The target is a tRNA N(3)-methylcytidine methyltransferase from Pentapetalae, a large group of flowering plants; the sequence shown may be one domain of it. The enzyme adds a methyl group to certain cytidines in tRNA. The binder is a nanobody of 125 residues. Both chains are numbered sequentially, so the nanobody's positions don't follow an antibody scheme.

Target sequence: MAAAISVTPLVPYNRKRRPSAVKLRCYNGVEEDRKQWEKFYKRHQNKFFKDRHYLEKDWGHYFCHPKVLLEAGCGAGNTIFPLAKKYPQLYIHACDFSHHAVTLVKSHPNFRKDQINVFVCNIAEENLCDHIMPASVDIVTLVFTLSAVSPEKMPIIIQNLGLVLKPNGHVLFRDYAIGDYAQTMLMNKNQVISENFYFRGDGTCSYYFSEDFLSRLFERAGFVVVDVNTYNKEIINRARNITMQRRWIRAVFRRP

Starting nanobody: QVQLQESGGGLVQAGGSLRLSCAASGRTSDIIFMGWFRQAPGKEREFVATINLRVDNTYYTDSVKGRFTISRDNAKNTVYLQMNSLKPDDTAVYYCAATDTARGAPYRESGYDYWGQGTQVTVSS

Modelled complex:
């Protein structure tokens, strides 16, 4: 859940910062990305994504039986803990490349060592099969994780997920969509790294997905597209007297 | 703490069957994996089979797939290993093992916290 940032902008609206070497570190997606996400979790330990209703409303039927779930990019547990509470029969693997994020999960009041196997793993660099038995996972949740990774690393990540998924297992995906308010702000501040990929002022990165790009990305890795939808929400920030059109994509992919 | 007691070992002819039982006592409500390892004379202890008690997923080493079946009885906190088509190479002390901690690699000996004393299985030709 490293990328499961609140709909309240983490992009520094009204902050003015010149591009720096931090931009390059984020883009390269290795130890520099780890350092930036470690700093993020230290600063925002109590600030987490608030809207979780889609887990029940749209995805509930994936979780209502005893299943093995992997949350790739679990962050501080904003997705896995509501799921673990609602669906106590789930057996959960959770990973993040941030040591601090994993520490937050292990120290969470609702952490259950008999239900949740949480570990540090950079899924862009390390083989998930070193941590999880191959072909053993029913469901992968990939929520605000892939957007935090440079686009050239995305195919490797999706391939890695495929190694641990069972045949007919599913990837449940939610992330930022093209046309989101935050994308426009980053473009206007000239924080572009590459097409649809931006540097944020907090040392992290964000990619904004089109349905076509996302579908092709998974299809090239051998997945079947089950569902891909973009949705919009108007968010009003009364403190700043602004109206933000937020756009997200949700998708379901199946390993044949 | 958790205590494990194996039973059901013995002497059997090649091609025969045995059923091992492992009864758990003590603080058993948190156990997530229960399974079997075996050790032949002069060899390292090796994984045989385990079951994830939360989701009922079962795992087997390749040499026993299709011949051995692991199952459980939650009412009795007991796990069974049904061993069919036994071979002399299956001769070993069979150990029950359990853990109360979620694992990604349930075939590793280091992932198990509680161990029984073992039961001898001898398969004669």
């Amino acid at each position: 859940m490293a990328a499961a940032i609140s709909v309240t902008p983490l992009v520094p609206y009204n902050r003015k910062r010149r591009p720096s070497a931090v931009k390059l570190r984020c883009y390269n997606g290795v130890e520099e990305d780890r350092k930036q996400w470690e700093k993020f979790y230290k600063r925002h330990q109590n600030k987490f994504f608030k809207d979780r209703h889609y887990l029940e409303k749209d995805w509930g039927h994936y979780f209502c039986h005893p299943k093995v779930l992997l949350e790739a990019g679990c962050g501080a547990g904003n997705t896995i803990f509501p799921l673990a509470k609602k669906y106590p029969q789930l057996y959960i693997h959770a990973c993040d490349f941030s040591h601090h994020a994993v520490t937050l999960v292990k120290s969470h009041p609702n952490f259950r060592k008999d239900q949740i196997n949480v570990f540090v793993c950079n899924i862009a660099e390390e083989n998930l099969c070193d941590h999880i038995m191959p072909a053993s996972v029913d469901i992968v949740t990939l929520v605000f994780t892939l957007s935090a990774v440079s686009p050239e690393k995305m195919p490797i990540i999706i391939q890695n997920l495929g190694l641990v998924l069972k045949p007919n297992g599913h990837v449940l995906f939610r992330d930022y969509a093209i046309g989101d308010y935050a994308q426009t702000m980053l473009m206007n501040k000239n924080q572009v790294i590459s097409e649809n990929f931006y540097f944020r002022g907090d040392g992290t990165c964000s990619y904004y997905f089109s349905e076509d790009f996302l579908s092709r990305l998974f299809e090239r890795a051998g997945f079947v597209v089950v569902d891909v939808n973009t949705y919009n929400k108007e968010i009003i920030n009364r403190a700043r007297n602004i109206t933000m059109q937020r756009r997200w994509i949700r998708a379901v992919f199946r390993r044949p | 703490q958790v205590q494990l007691q194996e039973s059901g070992g013995g002497l059997v002819q090649a091609g025969g069957s045995l059923r091992l039982s492992c009864a758990a006592s003590g603080r058993t409500s948190d156990i997530i994996f229960m399974g079997w390892f075996r050790q032949a004379p002069g060899k390292e202890r090796e994984f045989v089979a385990t079951i994830n008690l939360r989701v009922d997923n079962t795992y087997y080493t390749d040499s026993v797939k299709g011949r051995f079946t692991i199952s459980r009885d939650n009412a009795k906190n007991t796990v069974y290993l049904q061993m069919n088509s036994l071979k002399p190479d299956d001769t070993a002390v069979y150990y029950c093992a359990a853990t109360d901690t979620a694992r990604g690699a349930p075939y590793r000996e280091s992932g198990y916290d509680y161990w029984g004393q073992g039961t001898q299985v001898t398969v004669s030709s």

The site mixes several surfaces. Strands supply the target's K67, V68, Y91, H93, I116 and N117. Loops add P66, P88 to L90, R112 to Q115, I132, M133, S136 and K166, and a helix offers C129, D130 and H131. The chemistry is therefore varied: an exposed aromatic ring at Y91, greasy M133, acidic D114 and D130, and several basic residues.

Every structure and every outcome below was computed by a model, not measured at the bench, and whether any of these designs really binds is unknown. Each candidate was built on the current lead, the best design up to that point, and replaced it only if predicted to be better.

## Candidate 1: F33H and R54Y

Two mutations came together. In CDR1, F33 lay against the target's Y91. In CDR2, R54 paired its charge with D114, hydrogen-bonded through its side chain to the backbone of P88 and D114, and touched Q89, Y91 and Q115. The pair is expected to reduce affinity greatly, so the starting design stayed the lead. The model could not place either new residue with confidence. Tyrosine has no positive charge to offer D114, which may be part of the reason.

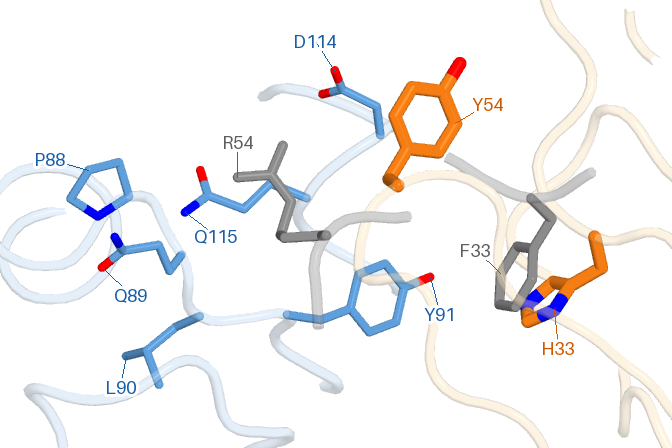
Close-up of F33H and R54Y near the target's Y91 and D114, with old side chains in gray, new ones in orange and target residues in blue. In every panel, a dashed line is a polar contact in that particular model; the description keeps to bonds found in a majority of the models.

## Candidate 2: Y59I, R103A and G104M

Y59 in CDR2 touched M133. In CDR3, R103 hydrogen-bonded to Y91 through its own backbone, and G104 shared a backbone-to-backbone hydrogen bond with M133. Predicted binding was far weaker with the three mutations, and the lead was unchanged. No reliable placement emerged for any of them. Glycine has no side chain, so methionine's bulk at 104 may have been hard to fit, though the trio can't be separated.

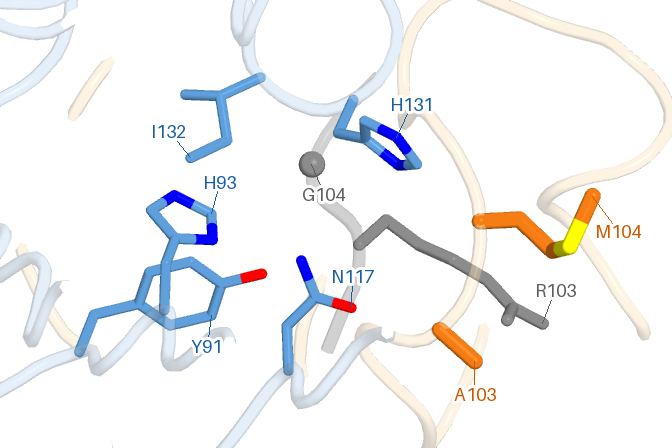
Close-up of R103A and G104M, laid onto the earlier design's pose, near the target's Y91, H131 and I132.

## Candidate 3: D30Q and G104D

D30 in CDR1 sat close to the target's D114, two negative charges near each other; G104 again held its backbone bond to M133. Would removing one negative charge help? The combination was strongly disfavored by the calculation and was dropped. Q30 made only slight contact with D114. D104 reached F119 and H131, with a hydrogen bond to H131, but the backbone bond to M133 was no longer seen. That loss may have outweighed the new contacts.

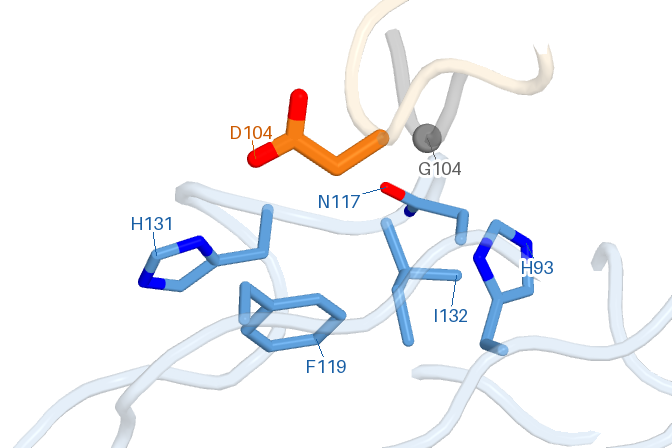
Close-up of G104D near the target's F119 and H131.

## Candidate 4: I32F, A102I and G104I

I32 in CDR1 rested on Y91. A102 in CDR3 nestled against Y91, I116 and N117 and shared a backbone-to-backbone hydrogen bond with K113, while G104 did the same with M133. This candidate is predicted to bind much more weakly, so the lead held. None of the three replacements could be positioned confidently. All are larger than the residues they replaced, and crowding is a plausible cause.

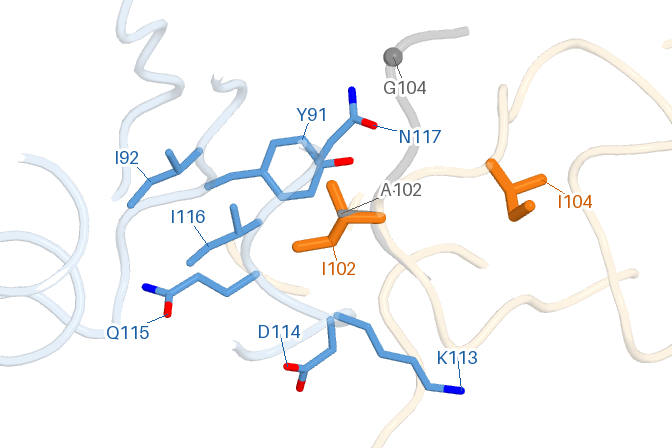
Close-up of A102I and G104I, laid onto the earlier design's pose, near the target's Y91, K113, I116 and N117.

## Candidate 5: R54H and D100G

R54 was altered again, losing the arginine that paired with D114 and reached P88. With it went D100 in CDR3, which formed a salt bridge with the target's K113. A large drop in affinity is expected, and the lead stayed put. Neither new residue had a trustworthy position. Glycine cannot pair with K113, and histidine is shorter than arginine and mostly uncharged near neutral pH, so both charge pairs were probably weakened.

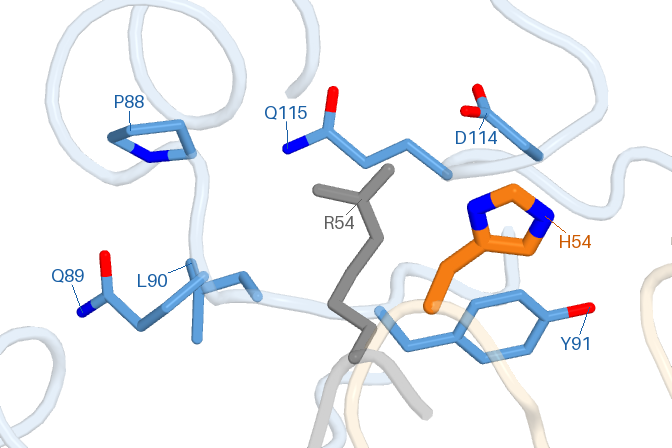
Close-up of R54H near the target's P88, Y91 and D114.

## Candidate 6: R54I, N57L and T101Q

Here R54's anchoring role was given to isoleucine. N57 in CDR2 only brushed V68, S136 and K166, and T101 in CDR3 grazed K113. The calculation strongly disfavored the trio, which was not kept. The modelled complex was too uncertain to assign new contacts. Isoleucine can neither pair with D114 nor hydrogen-bond through its side chain, a likely contributor.

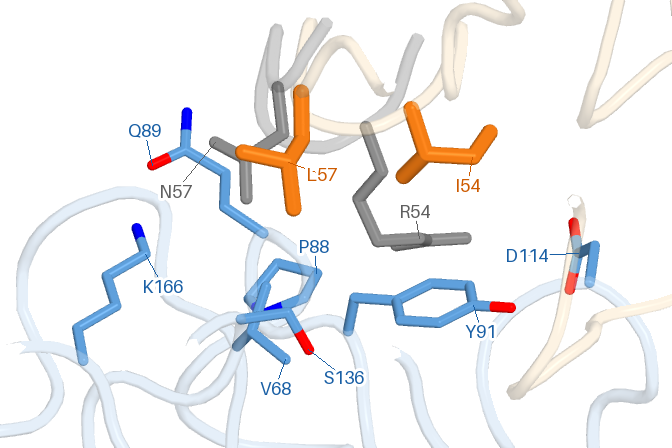
Close-up of R54I and N57L near the target's D114, S136 and K166.

## Candidate 7: F33L, R54L and R108S

F33 lost its aromatic ring, R54 its charge, and R108 in CDR3, which made only passing contact with D130, became a small polar serine. Predicted binding was far weaker, leaving the lead as it was. Confidence in the pose was lost at all three positions. Leucine at 54 is greasy where the target presents an acid, and this may explain some of the drop.

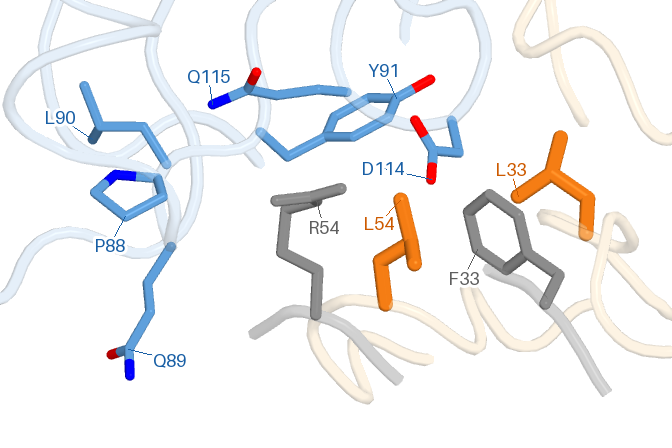
Close-up of F33L and R54L near the target's Y91 and D114.

## Candidate 8: R54I and V55N

R54I returned, now beside V55N. V55, in CDR2, lay against the target's P66 and K67. The pair is expected to reduce affinity greatly and was set aside. Once more the model offered no dependable placement. The missing positive charge at 54 is again a reasonable suspect; the separate effect of asparagine at 55 remains unknown.

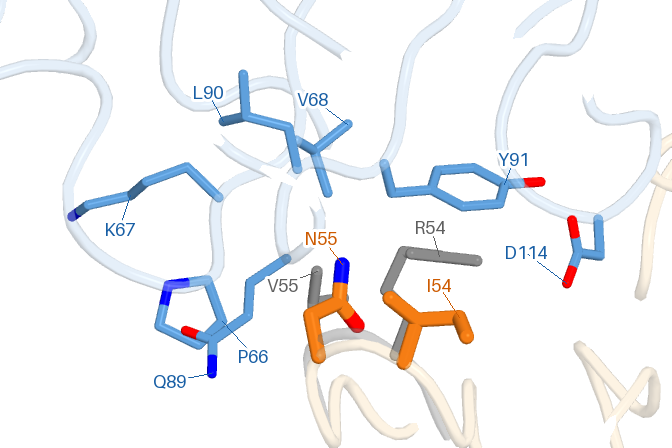
Close-up of R54I and V55N, laid onto the earlier design's pose, near the target's P66, K67 and D114.

## Candidate 9: T101I and G104D

T101 had only a light touch on K113. G104D was a repeat, once more replacing the glycine whose backbone bonded to M133. This candidate is predicted to bind much more weakly, and the lead remained. This time D104 had no confidently modelled contacts at all. Adding a side chain at 104 may disturb the close backbone approach there, but T101I could have contributed.

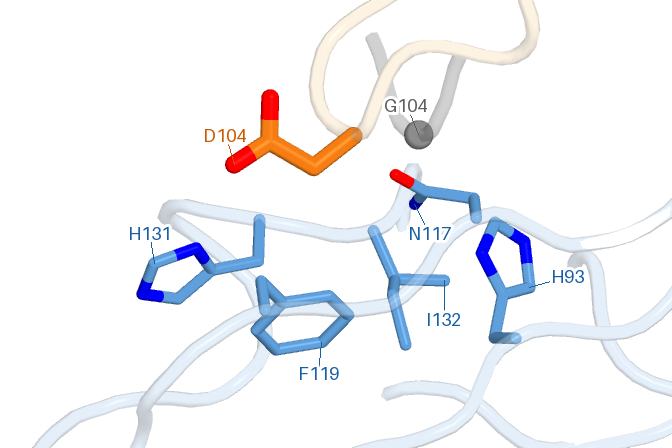
Close-up of G104D near the target's H131 and I132.

## Candidate 10: R54H, D100Y and R103H

Three CDR positions changed: R54, the partner of D114; D100, the partner of K113; and R103, whose backbone bonded to Y91. Far weaker binding was predicted, so nothing was carried forward. None of the new side chains could be located reliably. Tyrosine, like glycine, cannot supply the negative charge that D100 offered K113, a probable part of the loss.

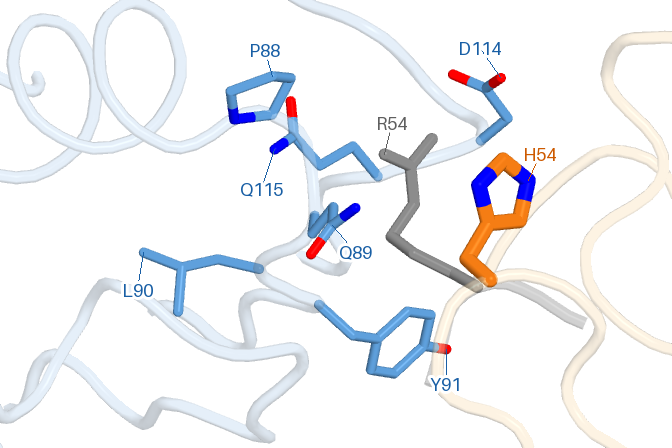
Close-up of R54H, laid onto the earlier design's pose, near the target's P88, Y91 and D114.

## Candidate 11: I32V, N57R and R108K

I32 rested on Y91, N57 lightly met V68, S136 and K166, and R108 skimmed D130. Valine is a slightly smaller greasy residue, lysine keeps arginine's charge, and arginine at 57 adds a charge. The calculation strongly disfavored the set, and the lead was retained. Its pose was not reliable. One possible cause is repulsion between R57 and the target's basic K166.

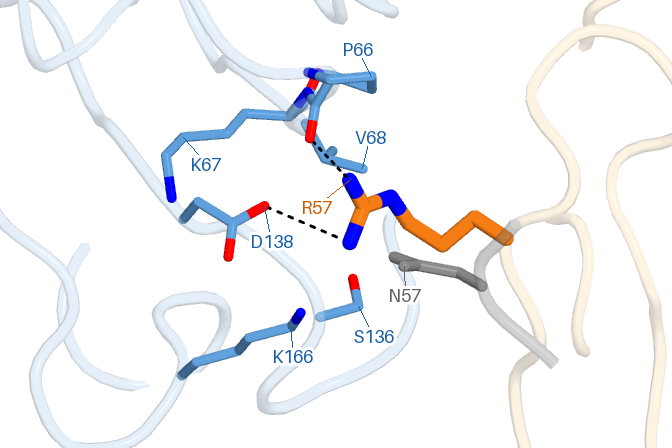
Close-up of N57R near the target's V68, S136 and K166.

## Candidate 12: N52L, A105L and E109P

N52 in CDR2 touched Y91. In CDR3, A105 had slight contact with H131, and E109 had no lasting contact with the target. The combination is expected to enhance affinity, and all three mutations entered the new lead. L52 still met Y91, P109 still touched nothing steadily, and L105 now reached H131, I132 and M133. The larger greasy surface at 105 is a likely contributor, though no mutation was tested alone.

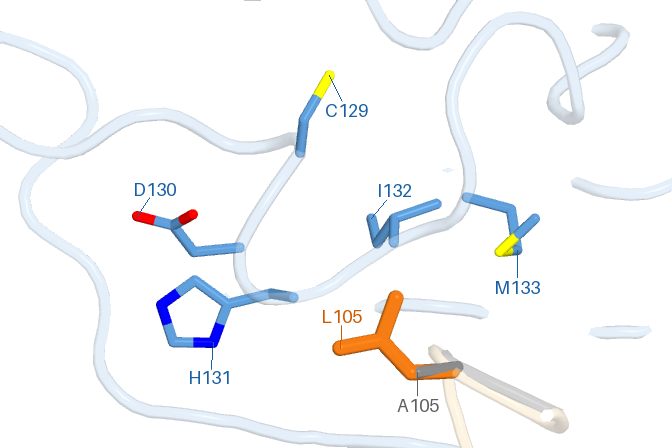
Close-up of A105L near the target's H131, I132 and M133.

## Candidate 13: I32N, L52F and N57S

In the current lead, I32 touched both Y91 and D114, L52 lay on Y91, and N57 hydrogen-bonded to K166. Changing all three is predicted to weaken binding greatly, so the lead kept its residues. No new contact could be assigned with confidence. Polar asparagine may suit the spot beside Y91 less well than isoleucine, but the other two mutations cloud the result.

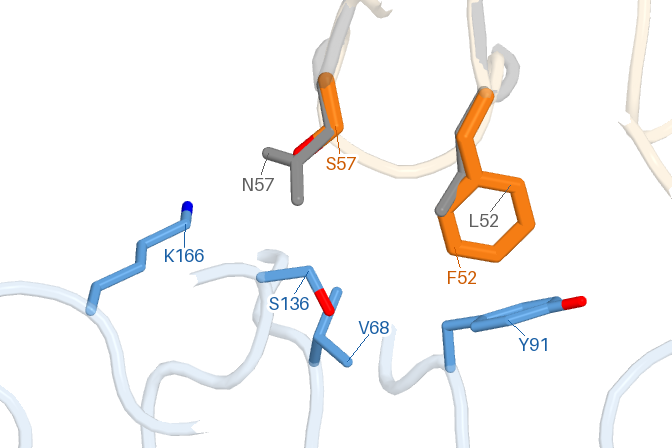
Close-up of L52F and N57S, laid onto the earlier design's pose, near the target's Y91 and K166.

## Candidate 14: N57S and R103M

N57S was tried again, removing the residue bonded to K166, this time with R103M. R103's link to Y91 came from its backbone. The pair was favored by the calculation and became the new lead. M103 kept the backbone bond to Y91, while S57 made only faint contact with V68 and K166, and L105 lost its contact with M133. The contacts don't explain the gain.

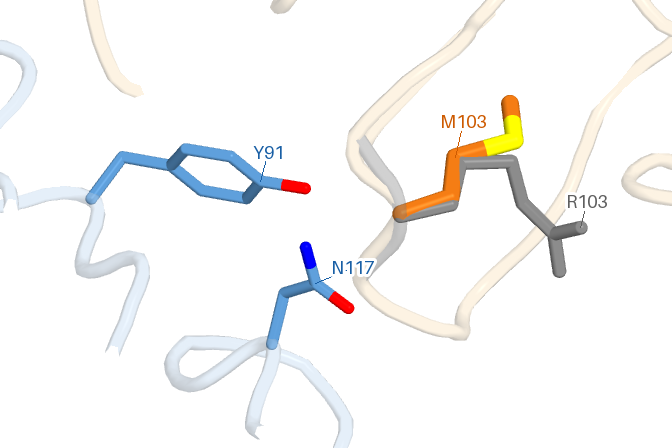
Close-up of R103M near the target's Y91 and N117.

## Candidate 15: I32K, T101Y and G104Y

I32 now touched D114, T101 made marginal contact with K113, and G104 held its backbone bond to M133. Lysine at 32 would place a positive charge near an acid. Even so, a large loss of affinity is expected, and the lead was unchanged. The new residues had no confident positions. Bulky tyrosine in place of G104 may have been costly, whatever lysine did.

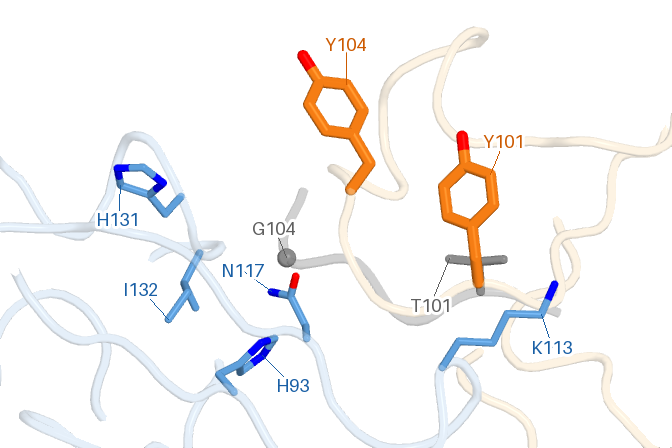
Close-up of T101Y and G104Y, laid onto the earlier design's pose, near the target's K113, H131 and I132.

## Candidate 16: I32V, M103R and P106V

I32 touched D114, M103 bonded to Y91 through its backbone, and P106 in CDR3 lay against M133. M103R restored the starting residue. The candidate is predicted to bind more tightly, and its three mutations were carried forward. V32 met both Y91 and D114, R103 kept the backbone bond, and V106 stayed on M133. Elsewhere, Y59 gained S136 and L105 regained M133. These added contacts may help, but the mutations' shares are unknown.

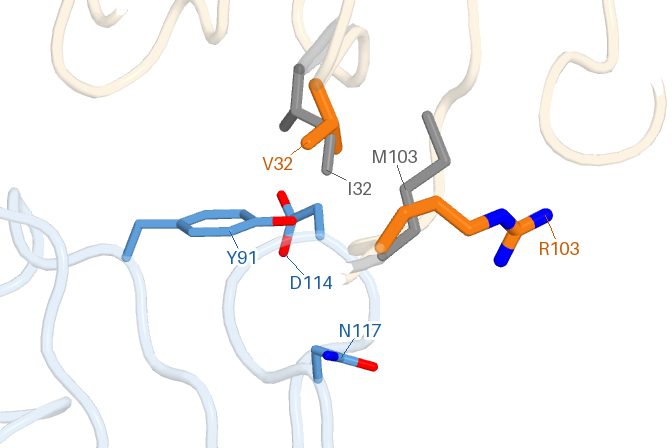
Close-up of I32V and M103R near the target's Y91, D114 and N117.

## The final lead

The last candidate was the best overall, with predicted binding far stronger than the starting design's. It differs from the start by I32V, N52L, N57S, A105L, P106V and E109P.

Final nanobody: QVQLQESGGGLVQAGGSLRLSCAASGRTSDIVFMGWFRQAPGKEREFVATILLRVDSTYYTDSVKGRFTISRDNAKNTVYLQMNSLKPDDTAVYYCAATDTARGLVYRPSGYDYWGQGTQVTVSS

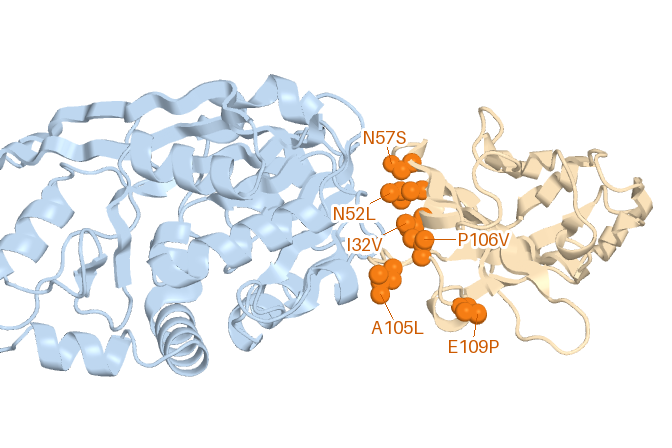
The whole final complex, with the target in pale blue, the binder in pale orange and the side chains that differ from the start as orange spheres.

## What this target wants from a binder

The predictions favor an arginine at binder position 54, where it meets the target's D114 and the backbone of P88. Tyrosine, histidine, isoleucine and leucine there all accompanied large predicted losses, though always with other mutations. An acid at 100 suits the target's K113; glycine and tyrosine did poorly, both alongside R54H.

Position 104 is best left as glycine, next to M133. Aspartate, methionine, isoleucine and tyrosine all appeared in failed combinations. Small A102 also looks worth keeping, on the weaker evidence of one mixed trial.

Around Y91, the final lead uses greasy V32, F33 and L52. Valine at 32 failed in one combination and succeeded in another, so its neighbors matter. Near M133, greasy residues at 105 and 106 fit the favored designs, alongside Y59 and Y107. Position 103 accepted both arginine and methionine, consistent with a contact made by the backbone.

Position 57 favored small serine in the later leads, despite a lost hydrogen bond, while its one trial with arginine, near K166, went badly. The predictions therefore advise against giving up the charge pairs, adding bulk at 104, or judging a mutation by its contact count alone.